Scientist: The target is an HU family DNA-binding protein from Bacteroidales: MHKHQLENELATSAKLPLSTAVKAIDGLIRIMKEKLAEGEEISIRGFGTLSVVNREERKGRNPQTGEEKTIPAHRSVKFRPSKEFKETLNN

The starting design is a 94-residue minibinder: SEAERRERRRIAYLIIALIFLRLISDLEEEGEESHRPMLADLRGYFALFMFAAQKAAGDRDLARATLQSGLDAVEAAGDNDELIEFMRDVLANN

Predicted structure:
Amino acid sequence: MHKHQLENELATSAKLPLSTAVKAIDGLIRIMKEKLAEGEEISIRGFGTLSVVNREERKGRNPQTGEEKTIPAHRSVKFRPSKEFKETLNN
Amino acid sequence: SEAERRERRRIAYLIIALIFLRLISDLEEEGEESHRPMLADLRGYFALFMFAAQKAAGDRDLARATLQSGLDAVEAAGDNDELIEFMRDVLANN
């Protein structure tokens, strides 16, 4: 599903004008990026916790060639699902 | 009512899925090869929330296809075994 289609579905479901829904999402994304850049975790009750983590250098394997490859150290976004969300997924 | 609670959960899942989709879009525009492991993880998280939304809407077949597509992306990157195992478990239970 593409971004525009998802934004339209959200606006329709929430009974908001499309422009209002997009502005709200843009603001939320900006705030979340700011908090994550400050090293803060973002917890969404009933869903989970979003954080920036540093992943260490590790050995991997190219799944297409089988060739061993070093995955350099990098930052990633980690989502840790809440118990409630896990129950919803496995309902 | 239960119908209202289900619809509120569906909307909440869509909001969070949109957040992950926007993060993916932003990182793709940057075009950096170093973002590939993170992009794979974000696609997995997107798929999990879209799965939850589609399941809440009663569209079980679509939800499974969405989750499988996200799992395929995470497996292709080969970087996050923990997420792979979690997504496989969710598929097995649905």
């Amino acid at each position: 599903m593409h971004k525009h289609q998802l934004e339209n579905e959200l606006a329709t479901s929430a009974k908001l004008p499309l422009s209002t829904a997009v502005k709200a999402i843009d603001g939320l994304i900006r705030i979340m990026k700011e908090k994550l850049a400050e090293g803060e975790e973002i917890s969404i009750r009933g869903f989970g916790t979003l954080s920036v983590v540093n992943r260490e250098e590790r050995k991997g394997r190219n799944p297409q060639t089988g060739e061993e490859k070093t995955i350099p150290a990098h930052r990633s976004v980690k989502f840790r699902p809440s118990k409630e969300f896990k129950e919803t997924l496995n309902n | 009512s239960e119908a209202e609670r289900r619809e509120r959960r569906r909307i909440a899942y869509l909001i969070i899925a949109l957040i992950f989709l926007r993060l993916i879009s932003d990182l793709e525009e940057e075009g950096e090869e170093s973002h590939r492991p993170m992009l794979a993880d974000l696609r997995g998280y997107f798929a999990l929330f879209m799965f939850a939304a589609q399941k809440a809407a009663g569209d079980r077949d679509l939800a499974r296809a969405t989750l499988q597509s996200g799992l395929d992306a995470v497996e292709a990157a080969g970087d996050n075994d923990e997420l792979i195992e979690f997504m496989r478990d969710v598929l097995a239970n649905n």

Where do they meet?

Colleague: Binder helix 1 lies against the target's N-terminal helices and its strand residues F47, L50 and F79. Helix 2 follows the target's strand from H74 to F79 and reaches F85 and L89, with helix 4 also touching L89. Every structure and binding effect here is computed, not measured.

Scientist: Take Y13F, I15Y and A17D in helix 1. Y13 packs against target F47, F85 and T88 and hydrogen-bonds to T88, I15 touches L10, and A17 grazes L6. True or false: predicted binding weakens.

Colleague: True, by a lot, and no reliable pose emerges. The lost hydroxyl, added bulk or new charge near a leucine could each be responsible.

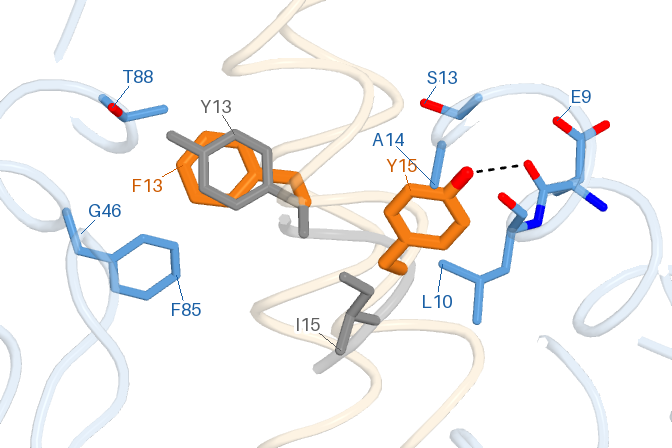
I15Y and Y13F near target L10, F85 and T88, with old side chains gray, new ones orange and target residues blue. Only one of the repeated predictions is pictured each time, with dashes for its possible hydrogen bonds; a bond that most other predictions lack is treated as absent in the text.

Scientist: Next come I11L, D26Y and D81E. In helix 1, I11 touches target S13 and D26 forms a salt bridge with K33. D81, in helix 4, has no steady partner. Is predicted binding lower or higher?

Colleague: Lower, with an uncertain pose. Tyrosine cannot keep that salt bridge, but the mutations' effects can't be separated.

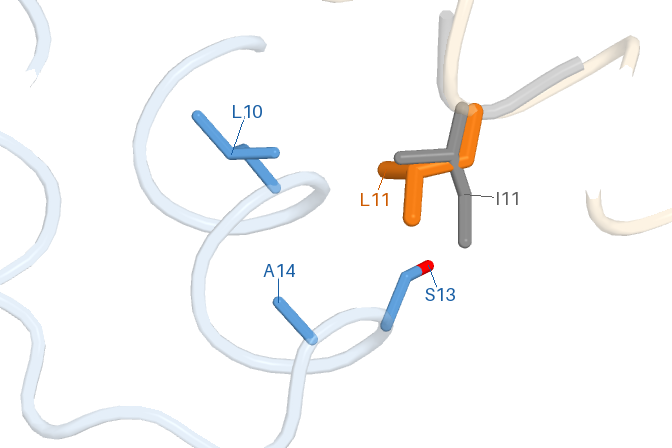
I11L beside target L10, S13 and A14.

Scientist: I16, in helix 1, rests against target I44 and F47. True or false: I16N strengthens modelled binding.

Colleague: False, it weakens. N16 keeps F47 but loses I44, and binder D79 gains a hydrogen bond to target H74. In this setting, asparagine probably covers the hydrophobic patch less well.

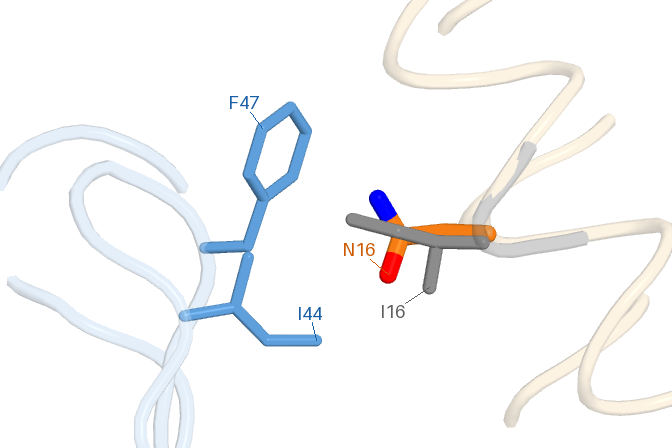
I16N with target I44 and F47.

Scientist: This candidate combines Y13F, L21E and M38R. Y13 sits by target F47, F85 and T88, L21 in the same helix touches K3, and M38 in helix 2 touches S76. Does it help or harm the prediction?

Colleague: It harms it. F13 keeps the packing without the hydrogen bond, E21 only brushes target M1, and R38 lies against R75. Arginine may suit that basic region poorly, though it isn't isolated here.

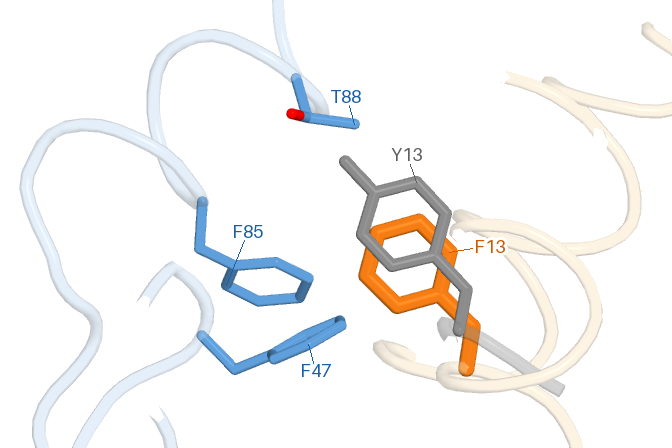
Y13F among target F47, F85 and T88.

Scientist: F20, in helix 1, packs against target L50 and F79. Does F20L improve predicted affinity?

Colleague: No, it drops, and the binder can't be placed with confidence. Leucine may be too small to fill the ring's space in this design.

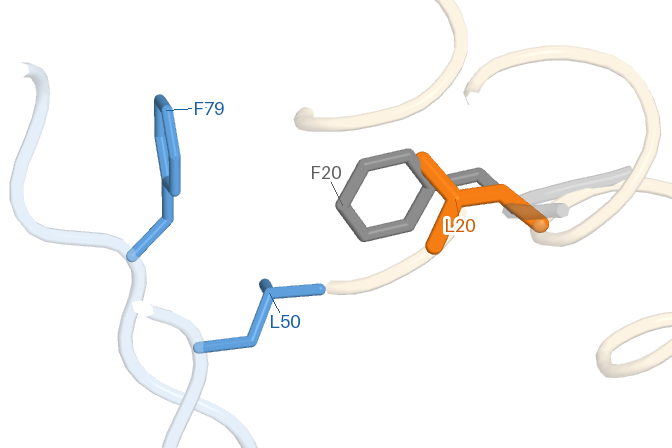
F20L near target L50 and F79.

Scientist: F51, in helix 2, touches target L89. Is F51Y a predicted gain, a loss or neutral?

Colleague: Neutral, so the starting design remains the incumbent, our best so far. Y51 still meets L89, suggesting room for the hydroxyl, although binder K55 and N93 lose hydrogen bonds to target T88 and N90.

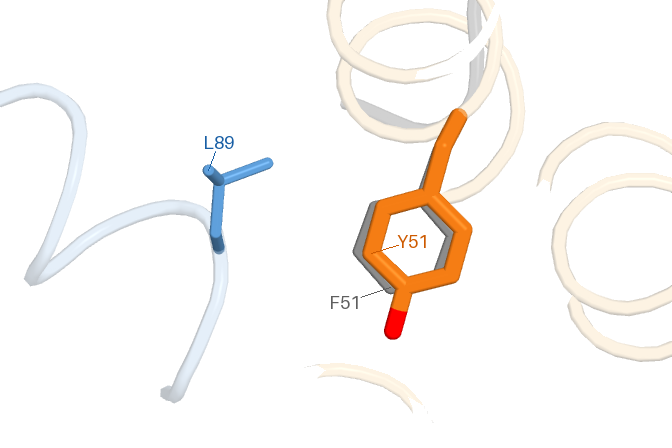
F51Y beside target L89.

Scientist: Now M38Q, replacing the methionine against target S76. True or false: modelled binding gets weaker.

Colleague: False, it gets stronger, and this becomes the incumbent. Q38 packs against S76 and V77 and hydrogen-bonds to the V77 backbone. An amide can satisfy a strand's exposed polar groups, which probably explains the gain.

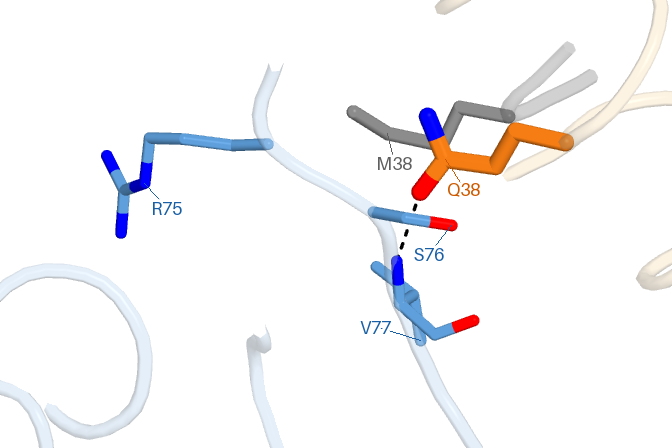
M38Q alongside target R75, S76 and V77.

Scientist: With Q38 in place, take F20L, removing the ring from target L50 and F79. Is predicted binding higher or lower?

Colleague: Lower. L20 loses F79 and scarcely reaches L50, consistent with a gap in the packing.

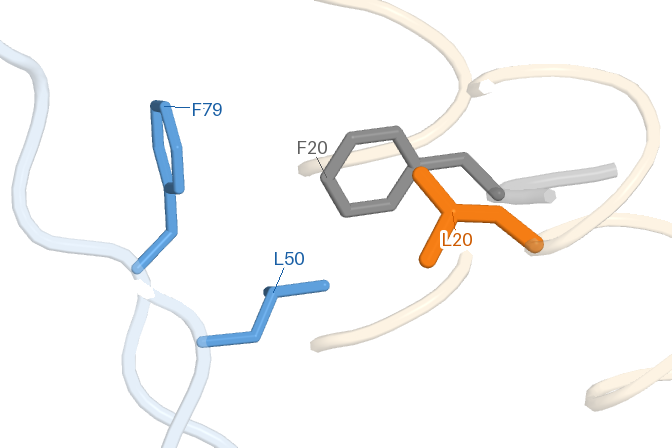
F20L with target L50 and F79.

Scientist: Consider L48K, A52G and F86L. In helix 2, L48 grazes target F85 and L89, and A52 touches F85. F86, in helix 4, meets K86 and L89. True or false: computed binding improves.

Colleague: False, it falls sharply, leaving no trustworthy pose. Lysine brings charge to a hydrophobic patch, glycine can loosen a helix and leucine offers less surface than phenylalanine. Any of these might contribute.

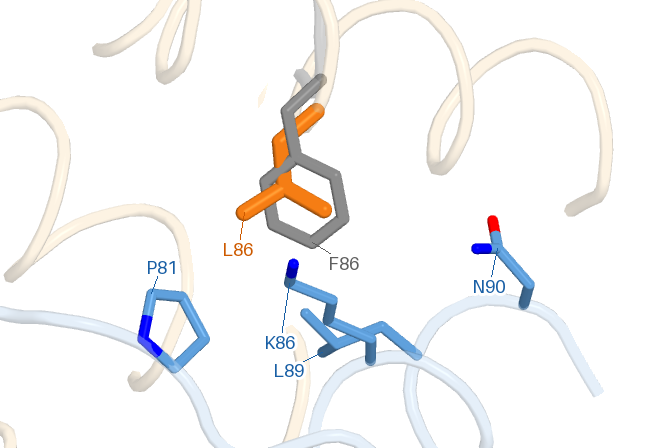
F86L near target P81, K86, L89 and N90, with the variant laid onto the earlier design's pose.

Scientist: Then I16N, F20L and L48Q together. I16 contacts target I44 and F47, F20 contacts L50 and F79, and L48 just reaches F85 and L89. Does the prediction show help or harm?

Colleague: It helps greatly, and all three mutations enter the incumbent. N16 touches F47, L20 packs against F47 and F79, and Q48 settles against F85 and L89. Binder I19, L23 and Y45 pick up target F47, L50 and P81 respectively, while A12 and Y13 leave F47 and Y45 loses its backbone hydrogen bond to F79.

I16N and F20L each hurt alone, so the interface seems to repack around the combination. L48Q is never tested by itself and can't take sole credit.

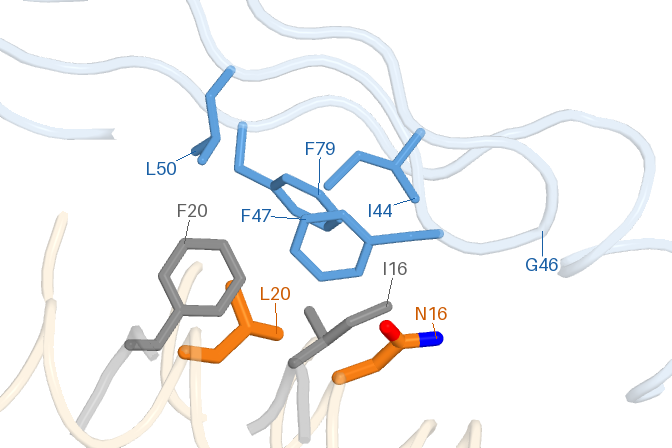
F20L and I16N among target I44, F47, L50 and F79.

Scientist: F46, in helix 2, lies against target M1. Does F46W raise predicted affinity?

Colleague: No, it drops steeply. W46 hardly touches M1, though binder R22 gains a salt bridge with target E7. The larger ring may fit badly, but the contacts don't explain so large a loss.

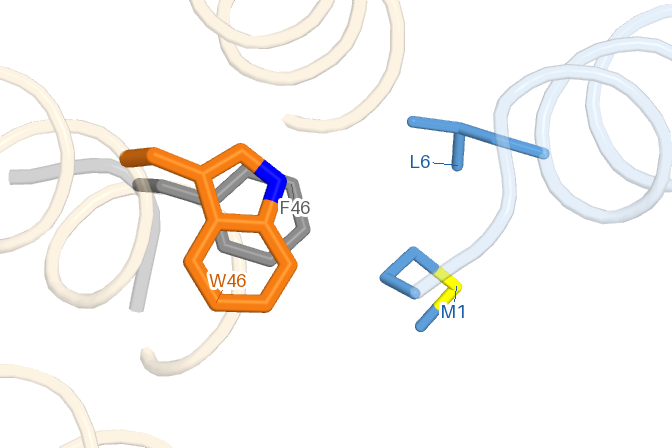
F46W near target M1 and L6.

Scientist: L18, in helix 1, nestles among target L6, E7 and I25. How would you label L18F in the model: gain, loss or neutral?

Colleague: A large loss. F18 keeps those neighbours and adds K3, so missing contacts aren't the cause. The rigid ring may crowd a space that suits leucine.

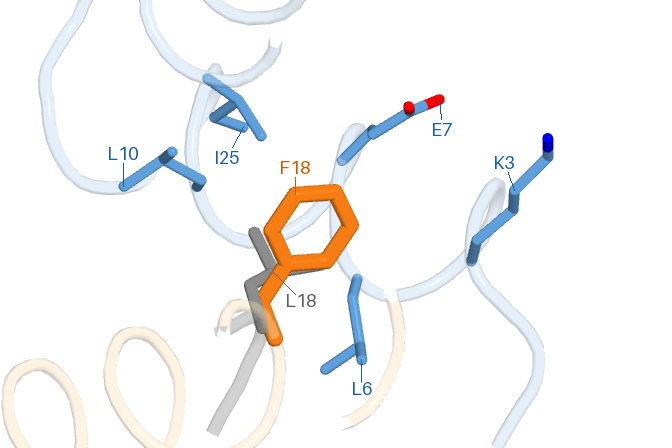
L18F among target K3, L6, E7, L10 and I25.

Scientist: F49, in helix 2, packs against target F47, F79 and F85. True or false: F49Y is predicted to bind more weakly.

Colleague: True. Y49 keeps the aromatic contacts and hydrogen-bonds to the F47 backbone, while binder F46 loses target M1. Burying a hydroxyl there may cost more than the bond repays.

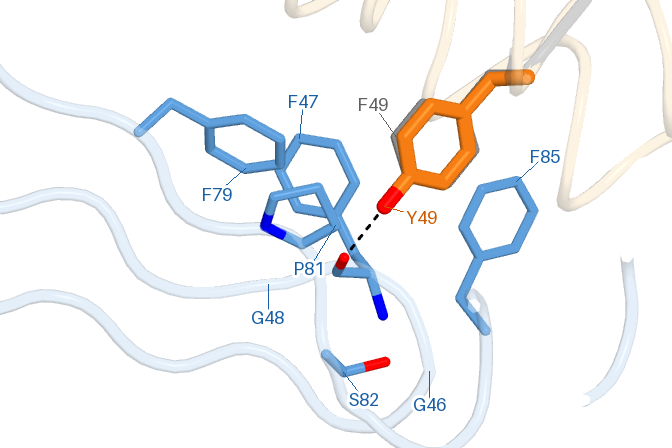
F49Y surrounded by target F47, F79 and F85.

Scientist: V90, in helix 4, touches target L89. Is modelled binding lower or higher after V90I?

Colleague: Essentially the same, so V90 stays. I90 also touches L89, and its extra carbon finds no new partner.

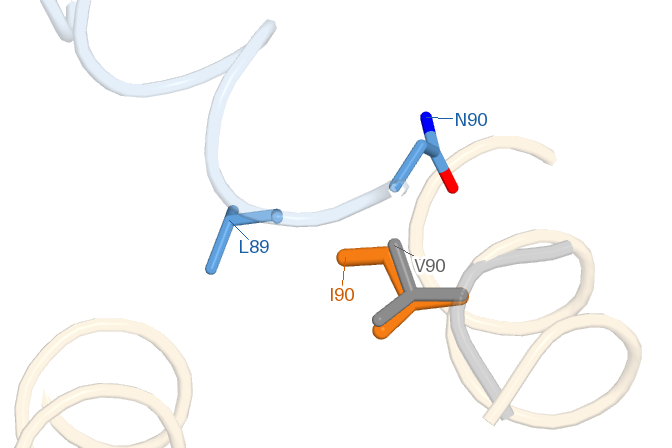
V90I beside target L89 and N90.

Scientist: Q38 hydrogen-bonds to the backbone of target V77. True or false: Q38E strengthens predicted binding.

Colleague: True, and it becomes the incumbent. E38 trades that bond for a salt bridge with R55 and a hydrogen bond to S76, and packs against V53 and S76. Binder E33 also gains a salt bridge and a backbone hydrogen bond with target R58, and touches I71. Negative charge appears to suit these arginine-rich strands.

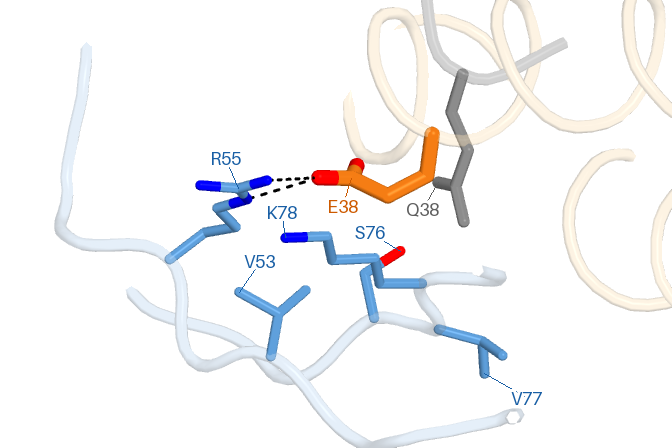
Q38E with target V53, R55, S76 and V77.

Scientist: R10, in helix 1, forms a salt bridge with target E9 and a hydrogen bond to S13. Is R10Q expected to help or harm?

Colleague: Neither, really, and R10 stays. Q10 merely brushes S13, but binder E7 pairs with target K15, and binder I11 and L14 pick up target A14 and L10. Those contacts may compensate.

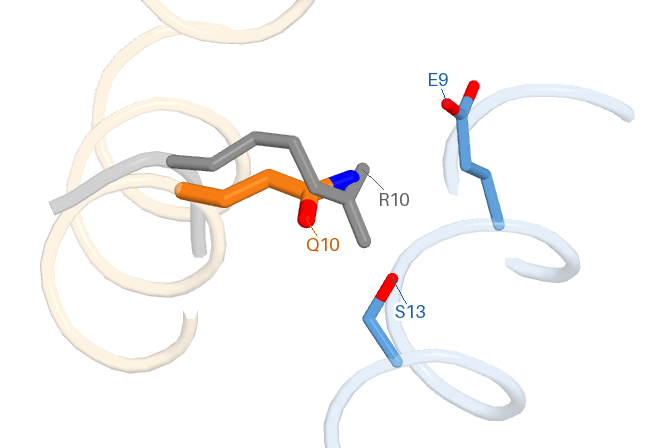
R10Q near target E9 and S13.

Scientist: Take L20Y, P37E and K55R. L20 packs against target F47 and F79. In helix 2, P37 grazes R58, and K55 grazes T88, L89 and N91. Does predicted affinity improve?

Colleague: No, it falls a long way, and the pose is unreliable. Tyrosine might overfill the repacked site at position 20, but the other mutations could equally be involved.

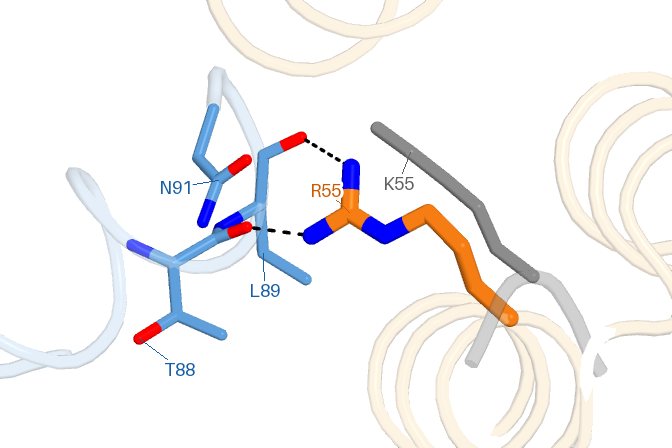
K55R near target T88, L89 and N91.

Scientist: What about L14K, D26N and E33G? In helix 1, L14 touches target E9 and D26 pairs with K33. E33, in helix 2, bonds to R58 and rests against G60 and I71. Predicted gain, loss or neutral?

Colleague: A large loss, and the pose shifts. K14 forms a salt bridge with E9 and N26 hydrogen-bonds to K33, but G33 has no steady partner, and binder R10 loses its bonds to target E9 and S13. Losing the hold on R58 may matter, though no mutation is isolated.

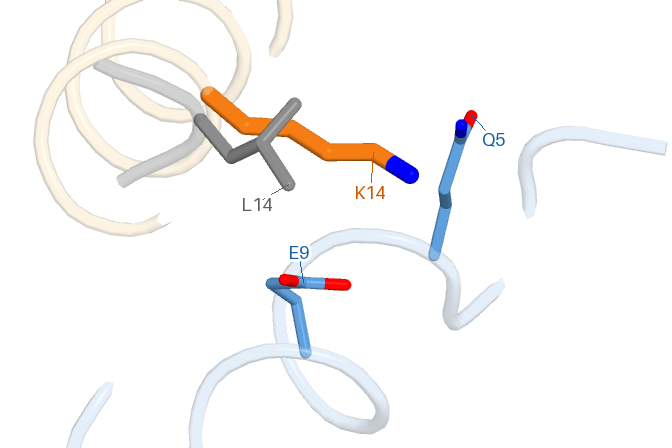
L14K near target Q5 and E9, with the old binder laid onto the new pose.

Scientist: Which design comes out best overall?

Colleague: The one carrying I16N, F20L, M38E and L48Q. It has a confidently modelled interface and is predicted to bind far better than the start: SEAERRERRRIAYLINALILLRLISDLEEEGEESHRPELADLRGYFAQFMFAAQKAAGDRDLARATLQSGLDAVEAAGDNDELIEFMRDVLANN

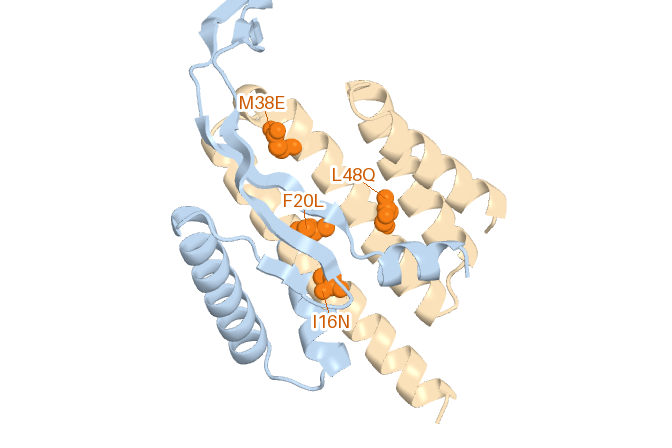
The final complex, with the target pale blue, the binder pale orange and side chains that differ from the start as orange spheres.

Scientist: So what does this target want from a binder?

Colleague: The predictions favor closely fitted hydrophobic packing with acidic side chains toward the basic strands. They prefer leucine at binder position 18, against target L6 and I25, and phenylalanine at 49, among target F47, F79 and F85. Binder I19 supplies further packing against target L28, I29 and M32. N16, L20 and Q48 are favored as a set.

At binder position 38, facing target R55 and S76, glutamate does better than glutamine, which does better than methionine. Binder E33 and D26 pair with target R58 and K33, though their individual worth is untested. Positions 10, 51 and 90 tolerate the swaps tried.

The predictions argue against extra bulk at binder positions 18 and 46, a hydroxyl at 49, and introducing N16 or L20 alone.